# Single mutations in a nanobody directed at a DUF6950 domain

The site on this DUF6950 domain-containing protein, from a viral metagenome, posed a problem of mixed chemistry. Its strands and loops placed nonpolar side chains among both acidic and basic ones, so a binder had to cover greasy surface while accommodating charges of either sign. All structures and binding effects described here came from a predictive model, and none was measured in a laboratory.

Target sequence, possibly one domain of the protein: MRCPGWEYSLVAYANAQLGRPFLWGETDCFSLAREALGVILAPNPLANVPGYTSREEADEVAGAVLDVADALERLGAYSRPISFAQQGDVVTIPGDDGSGLPRFGFVPDGRGRLMTSDPIGGVEILPLNNAPAGSLAWRWA

Starting nanobody (VHH): QVQLQESGGGLVQPGGSLRLSCAASGTIVSLASLGWYRQAPGKERELVASILDEEYIRYAESVEGRFTISRDNVKNTLYLQMNSLKPEDTAMYYCRDNLWQSWGQGTQVTVSS

Predicted structure:
Amino acid sequence: MRCPGWEYSLVAYANAQLGRPFLWGETDCFSLAREALGVILAPNPLANVPGYTSREEADEVAGAVLDVADALERLGAYSRPISFAQQGDVVTIPGDDGSGLPRFGFVPDGRGRLMTSDPIGGVEILPLNNAPAGSLAWRWA
Amino acid sequence: QVQLQESGGGLVQPGGSLRLSCAASGTIVSLASLGWYRQAPGKERELVASILDEEYIRYAESVEGRFTISRDNVKNTLYLQMNSLKPEDTAMYYCRDNLWQSWGQGTQVTVSS
Repeated sequence: MRCPGWEYSLVAYANAQLGRPFLWGETDCFSLAREALGVILAPNPLANVPGYTSREEADEVAGAVLDVADALERLGAYSRPISFAQQGDVVTIPGDDGSGLPRFGFVPDGRGRLMTSDPIGGVEILPLNNAPAGSLAWRWA
Repeated sequence: QVQLQESGGGLVQPGGSLRLSCAASGTIVSLASLGWYRQAPGKERELVASILDEEYIRYAESVEGRFTISRDNVKNTLYLQMNSLKPEDTAMYYCRDNLWQSWGQGTQVTVSS
């Protein structure tokens, strides 16, 4: 169920993340999306994914997931093409190596952009309309 | 894939200026996802500057006030104006697409007397 006032709370959350460095388990792309979703939904559908504090631990958590899209659907999400992304959607961007995990992000507001993070650049805001082919928006009813 | 070609590097004295250019081309091109990065000898790559819009311009603390990022959407080119250059600015400078996570080949900037 969506939290009362989640739209304003999500914008506030996103603004608080700007300028932060990349930290595994805190500001990495999945952790940002998971915490954003916790602002939007109670209970948070991603709350039970194990925490981590390093790349190695993150890889172990990821290794337990055979298909991220299937996992999200089993948790109650449905996908739309990225062109239909709306505030509050979680975004997946395909991995570059064909066998890698997707990169996560979320749509913080109605201004056509997504928030994600990168080990080199830290937390960043990027345009949705430049998203790679195969990017998806994920929404919980 | 996005193709990125940097130019404008060179050797310059301390206090000098250089203007770097990044010509972007390829299947999907947007200057709004591009940024400038650098790698000094023996160091990791770091963000120098990125721009989504006039509202979201980021600079590394070490270059703020001296470097200016800009873009020309007609020429599909991202620029980095580097003023008051210091020896510690010596590095290979890269243009990068932050969504596609693809890199240009880089252009060398060397600041020395």

Numbering ran sequentially along each chain and did not follow an antibody scheme. Each round placed one mutation in the incumbent, the best design up to that point.

## Round 1: p.Leu99Thr

According to the model, p.Leu99Thr likely diminished binding by a large margin. Leu99, in the binder's CDR3 loop, had rested against target Leu126, Asn130 and Ala131, while its backbone hydrogen-bonded to target Arg103. The variant could not be placed reliably on the target. Threonine, shorter and partly polar, probably covered this largely nonpolar patch poorly.

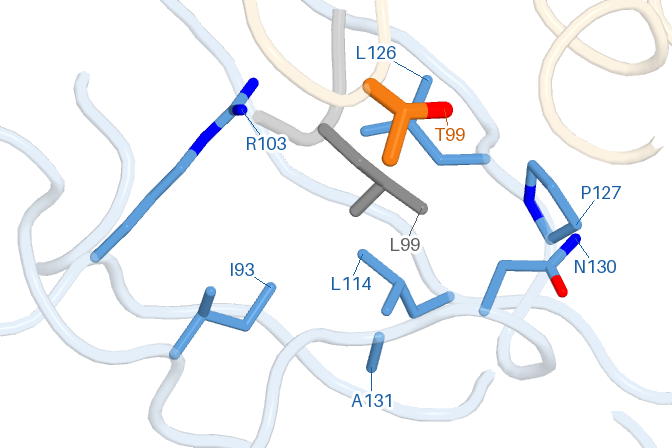
Close-up of p.Leu99Thr near target Arg103, Leu126, Asn130 and Ala131, with the old side chain gray, the new one orange and target residues blue. Here and below, any dashes link polar atoms that lie close in one sampled model; only those that persist from model to model count as bonds in the text.

## Round 2: p.Ala32Lys

Against the target, the p.Ala32Lys variant was predicted to perform on par with the incumbent. Alanine and lysine at this CDR1 position both touched target Pro127. The added charge found no partner, and the mutation was not retained.

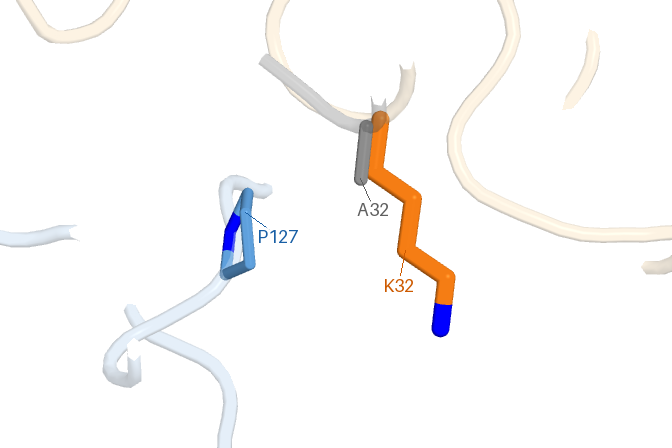
The p.Ala32Lys mutation beside target Pro127.

## Round 3: p.Ser33His

With p.Ser33His in place, predicted binding fell sharply. Ser33 of CDR1 had lain against target Pro127 and hydrogen-bonded to target Asn130. Histidine yielded no dependable complex, perhaps because its ring was too bulky for the space that serine occupied.

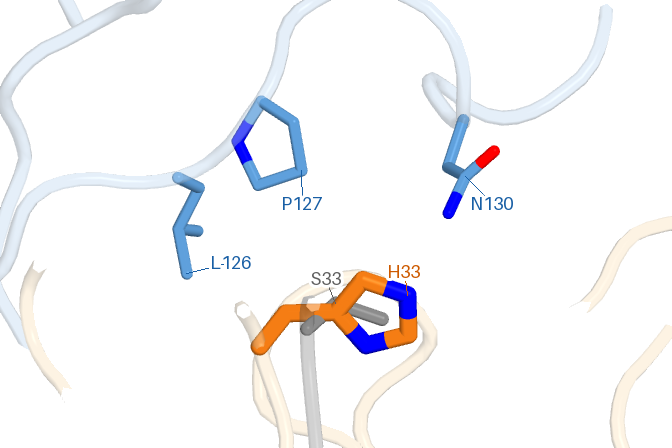
The p.Ser33His mutation with target Leu126, Pro127 and Asn130.

## Round 4: p.Asp97Ser

The model indicated that p.Asp97Ser likely weakened binding greatly. Asp97 of CDR3 had only grazed target Asn130, yet the variant's position on the target became uncertain. So slight a contact did not explain the loss; the aspartate may have helped to shape its own loop.

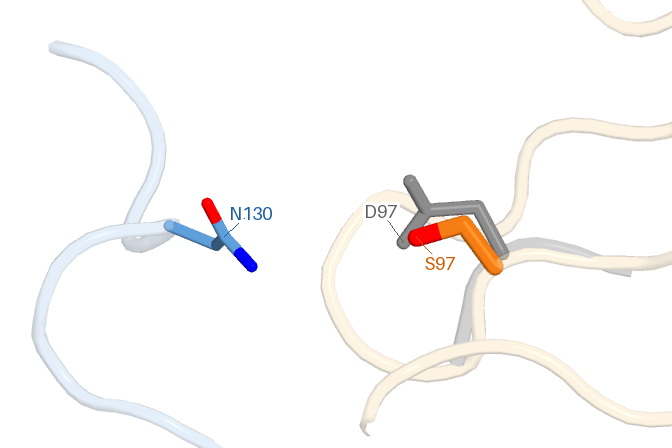
The p.Asp97Ser mutation near target Asn130.

## Round 5: p.Gln101Arg

The p.Gln101Arg variant performed far better than the incumbent in the prediction. Gln101 of CDR3 had touched target Arg103 and hydrogen-bonded to target Asp118. Arginine formed a salt bridge with Asp118, stayed against Arg103 and also reached target Asp96. Pairing a positive charge with this acidic region apparently outweighed any repulsion from Arg103. The variant became the incumbent, and later rounds were built on it.

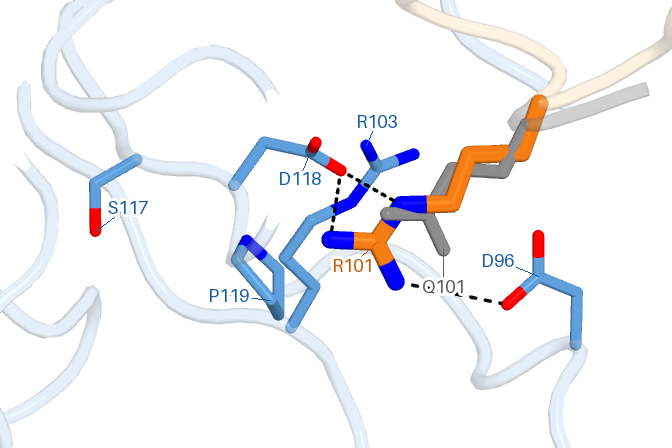
The p.Gln101Arg mutation among target Asp96, Arg103 and Asp118.

## Round 6: p.Glu55Gln

With p.Glu55Gln in place, computed binding stayed about level. Glu55 of CDR2 had formed a salt bridge with target Arg111, whereas neutral glutamine made no persistent contact with the target. The bridge thus seemed to contribute little, as is common for ion pairs exposed to water. The incumbent kept Glu55.

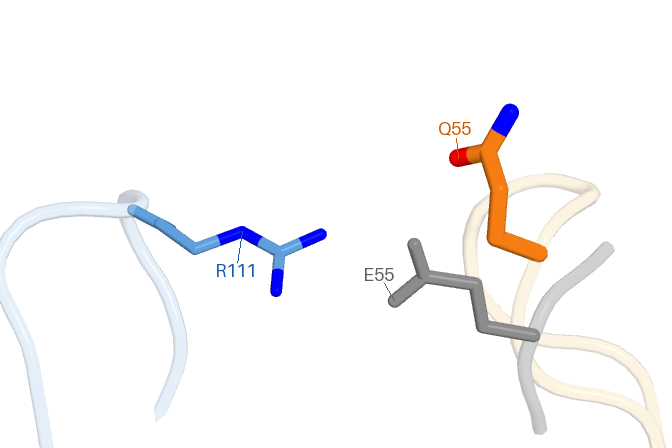
The p.Glu55Gln mutation near target Arg111.

## Round 7: p.Glu55Trp

By the model's account, p.Glu55Trp likely had little effect on binding. The salt bridge to target Arg111 was lost again, and the indole ring found no lasting contact to replace it. This position appeared tolerant of both size and charge changes, but the mutation offered no reason to replace the incumbent.

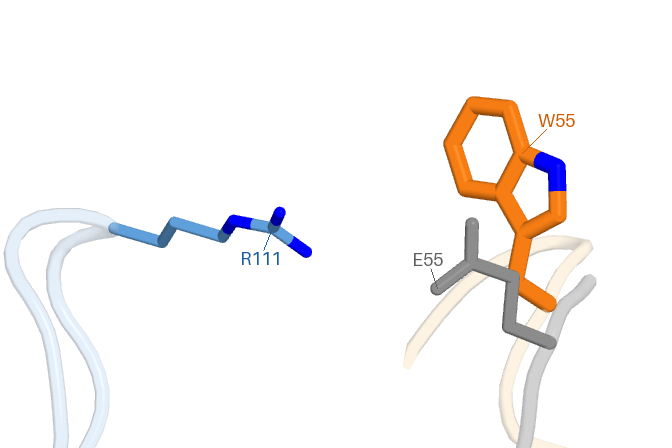
The p.Glu55Trp mutation near target Arg111.

## Round 8: p.Arg96Glu

The p.Arg96Glu variant was predicted to perform far worse than the incumbent. The binder's Arg96, in CDR3, had shared target Asp118 with Arg101, each forming a salt bridge to it. Glutamate left the complex without a well-defined arrangement. Losing the bridge was the probable cause, possibly compounded by repulsion between the two carboxylates.

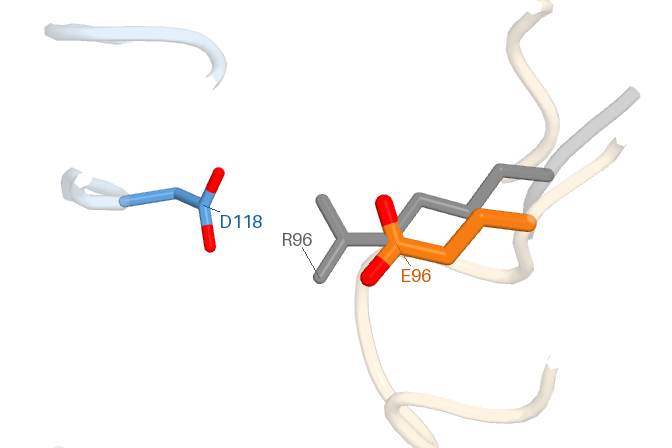
The p.Arg96Glu mutation opposite target Asp118.

## Round 9: p.Leu99Phe

With p.Leu99Phe in place, modelled binding fell. In the incumbent, Leu99 contacted target Leu126, Asn130, Ala131 and Pro132. Phenylalanine kept these contacts and the backbone bond to Arg103, and extended to target Ile93, Leu114 and Pro127.

Elsewhere, binder Trp100 lost its hydrogen bond to the backbone of target Asn130, and binder Arg101 drew away from target Asp96. Binder Ser30 traded packing against Asn130 for a backbone hydrogen bond, and binder Leu52 met target Arg113. The larger ring may have gained its contacts by displacing the rest of CDR3. Leucine was retained.

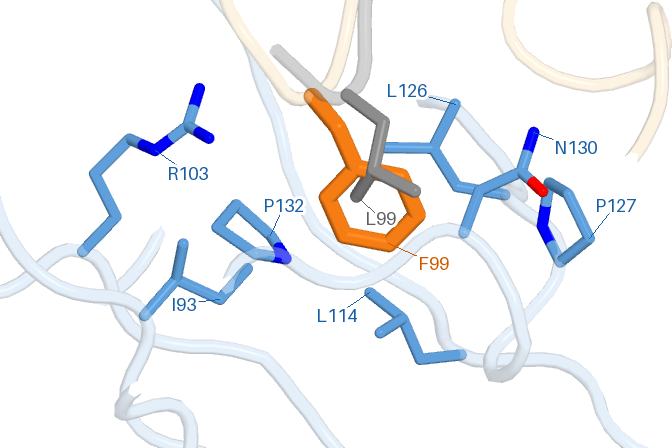
The p.Leu99Phe mutation among target Ile93, Arg103, Leu114, Leu126, Asn130 and Pro132.

## Round 10: p.Asp53Leu

The model suggested that p.Asp53Leu likely diminished binding severely. Asp53 of CDR2 had made only marginal contact with target Arg111, but no trustworthy complex emerged with leucine. Direct contacts did not account for this. The carboxylate may have complemented the basic surface around target Arg111 and Arg113, or stabilized CDR2 itself.

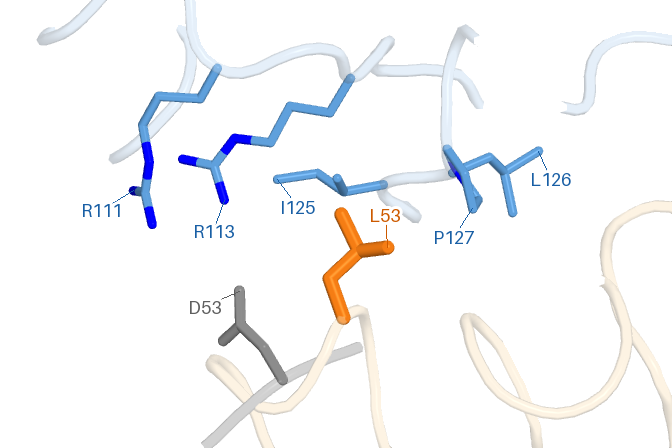
The p.Asp53Leu mutation near target Arg111, Arg113 and Ile125.

## Round 11: p.Arg101Val

Against the target, the p.Arg101Val variant performed far worse than the incumbent in the model. Arg101 had bridged to target Asp118 and touched target Asp96 and Arg103; with valine, the binder's placement was unresolved. Unlike arginine or the original glutamine, valine was short and could donate no side-chain hydrogen bond, which plausibly left it unable to engage Asp118.

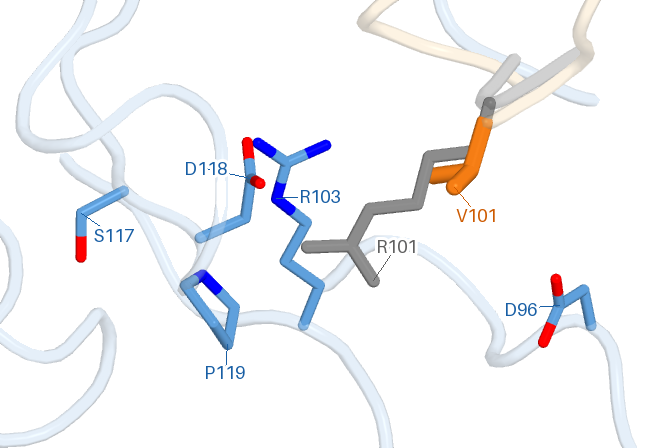
The p.Arg101Val mutation with target Asp96, Arg103 and Asp118.

## Round 12: p.Arg96Tyr

With p.Arg96Tyr in place, expected binding dropped steeply. The salt bridge to target Asp118 was removed, and the model could not settle on a binding mode. Tyrosine offered bulk and a hydroxyl group, but these apparently could not stand in for a positive charge.

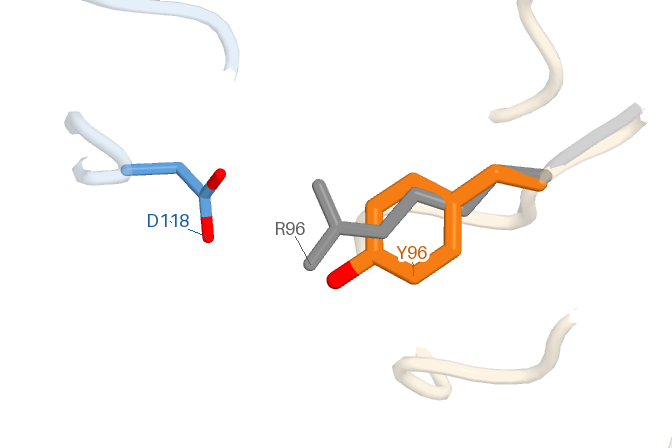
The p.Arg96Tyr mutation opposite target Asp118.

## Round 13: p.Asp53Tyr

In the model, p.Asp53Tyr likely reduced binding by a wide margin. Like leucine, tyrosine replaced a carboxylate that had merely brushed target Arg111, and it too gave no reliable complex. An aromatic ring can lie favorably against arginine, but any such benefit seemed insufficient to offset the loss of aspartate.

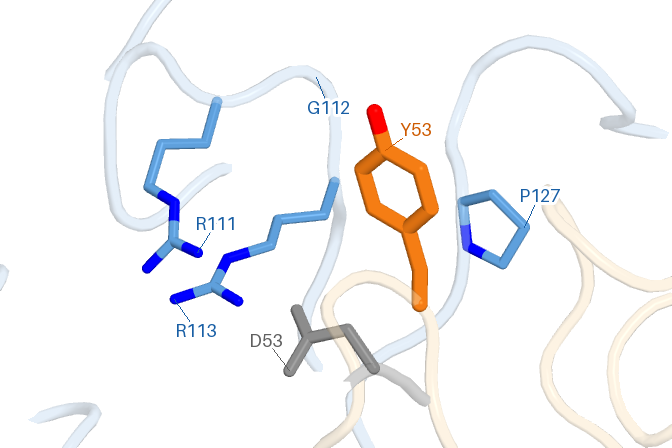
The p.Asp53Tyr variant laid onto the earlier design's pose, near target Arg111, Gly112 and Arg113.

## Round 14: p.Leu99Val

The p.Leu99Val variant was predicted to perform worse than the incumbent and was set aside. Valine preserved the backbone bond to target Arg103 and the contacts with Leu126, Asn130 and Pro132, but no longer reached Ala131. Binder Val29 gained contact with target Asn129, and binder Ser30 shifted as it had in round 9.

As with phenylalanine, binder Trp100 lost its bond to the Asn130 backbone. Valine nevertheless cost less than the similarly shaped threonine had in the starting design. Together, these variants suggested a need for both nonpolar character and leucine's dimensions.

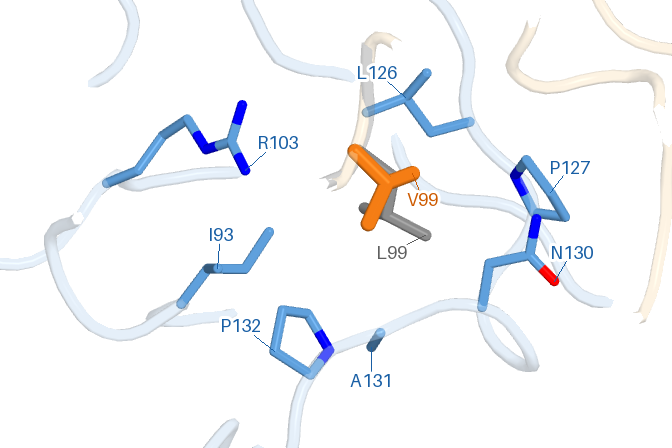
The p.Leu99Val mutation among target Arg103, Leu126, Asn130, Ala131 and Pro132.

## Round 15: p.Arg96Pro

With p.Arg96Pro in place, predicted binding declined greatly. Proline could not reproduce the salt bridge to target Asp118, and the variant had no credible docked arrangement. Its rigid ring might also have distorted the base of CDR3, although the other substitutions here had been very costly without that constraint.

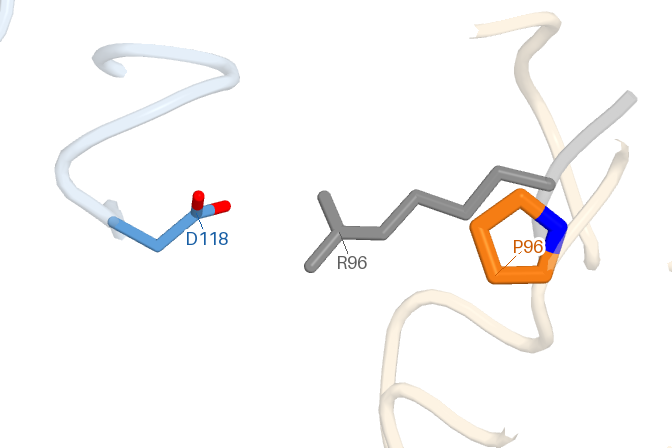
The p.Arg96Pro mutation opposite target Asp118.

## Round 16: p.Asp53Lys

From the model's prediction, p.Asp53Lys likely impaired binding heavily. Lysine reversed the charge that had sat at the edge of target Arg111, and the complex was again poorly defined. Repulsion was possible, but neutral leucine and tyrosine had also caused large losses, so the absence of aspartate was the simpler explanation.

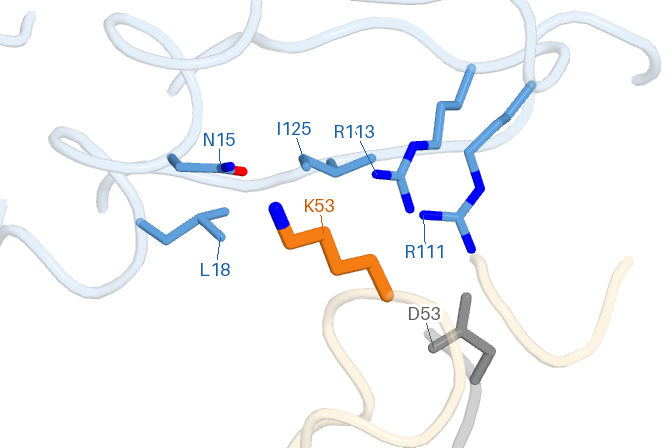
The p.Asp53Lys variant laid onto the earlier design's pose, near target Leu18, Arg111 and Arg113.

## Round 17: p.Arg96Asn

The p.Arg96Asn variant was computed to perform far worse than the incumbent. Asparagine, short and neutral, could not form the salt bridge to target Asp118, and no convincing complex was obtained. Acidic, aromatic, cyclic and amide replacements had all fared poorly, which pointed to a need for arginine's charge and reach.

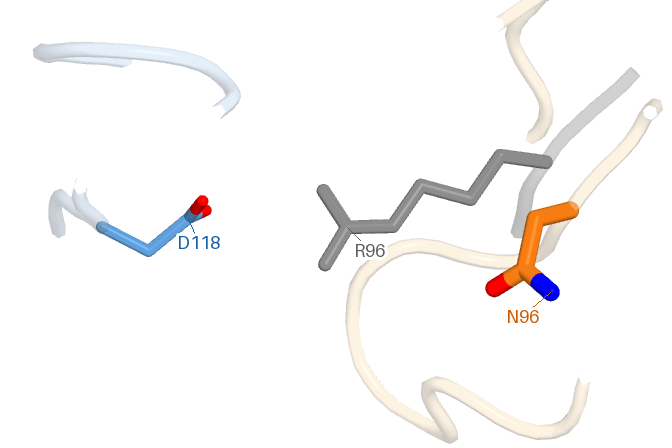
The p.Arg96Asn mutation opposite target Asp118.

## Round 18: p.Trp100Arg

With p.Trp100Arg in place, predicted binding rose, and the variant became the incumbent. Trp100 of CDR3 had hydrogen-bonded to the backbone of target Asn130 and leaned on target Pro132. Arginine kept the hydrogen bond and gave up the proline contact. The contacts alone did not explain the gain, though a flexible, charged donor may have suited the backbone carbonyl better than an indole did.

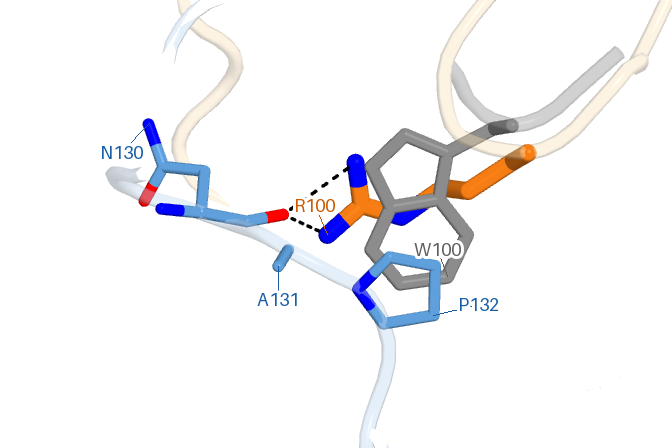
The p.Trp100Arg mutation beside target Asn130, Ala131 and Pro132.

## The resulting design

The best design carried p.Gln101Arg and p.Trp100Arg. It was predicted to bind far better than the starting nanobody, and its interface was modelled with confidence.

Final sequence: QVQLQESGGGLVQPGGSLRLSCAASGTIVSLASLGWYRQAPGKERELVASILDEEYIRYAESVEGRFTISRDNVKNTLYLQMNSLKPEDTAMYYCRDNLRRSWGQGTQVTVSS

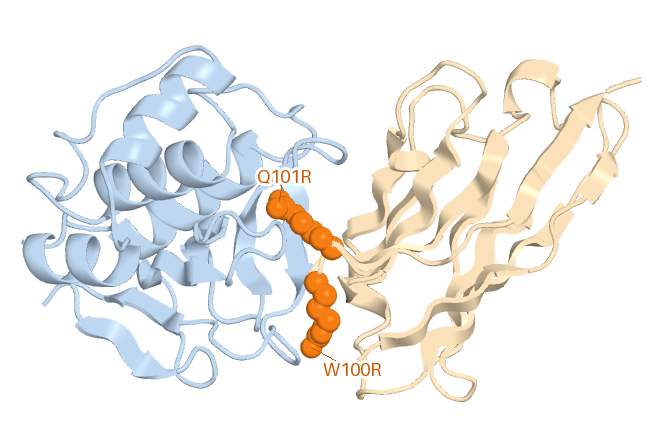
The whole final complex, with the target pale blue, the binder pale orange and the side chains that differ from the start as orange spheres.

## What the predictions favored

The predictions placed the main demands on CDR3. They favored long, positively charged side chains at binder positions 96 and 101, both paired with target Asp118. Position 99 was best served by leucine, against target Leu126, Pro127 and Pro132, with its backbone bonded to target Arg103. At position 100, arginine was preferred to tryptophan as a partner for the target's Asn130 backbone.

They also favored keeping the binder's small Ser33 beside target Pro127, and retaining binder Asp53 and Asp97 despite their sparse contacts. Binder positions 32 and 55 tolerated the substitutions tried, without benefit. The surrounding contacts were never varied: binder Tyr37 and Trp103 met target Ile120, binder Leu52 and Tyr56 met target Ile125, and binder Arg58 bonded to the backbone of target Gly121 and Val123.

The changes to avoid, by these predictions, were removing either positive charge at target Asp118, making binder position 99 polar, smaller or larger, adding bulk at position 33, and replacing Asp53 or Asp97 merely because they seemed to touch so little.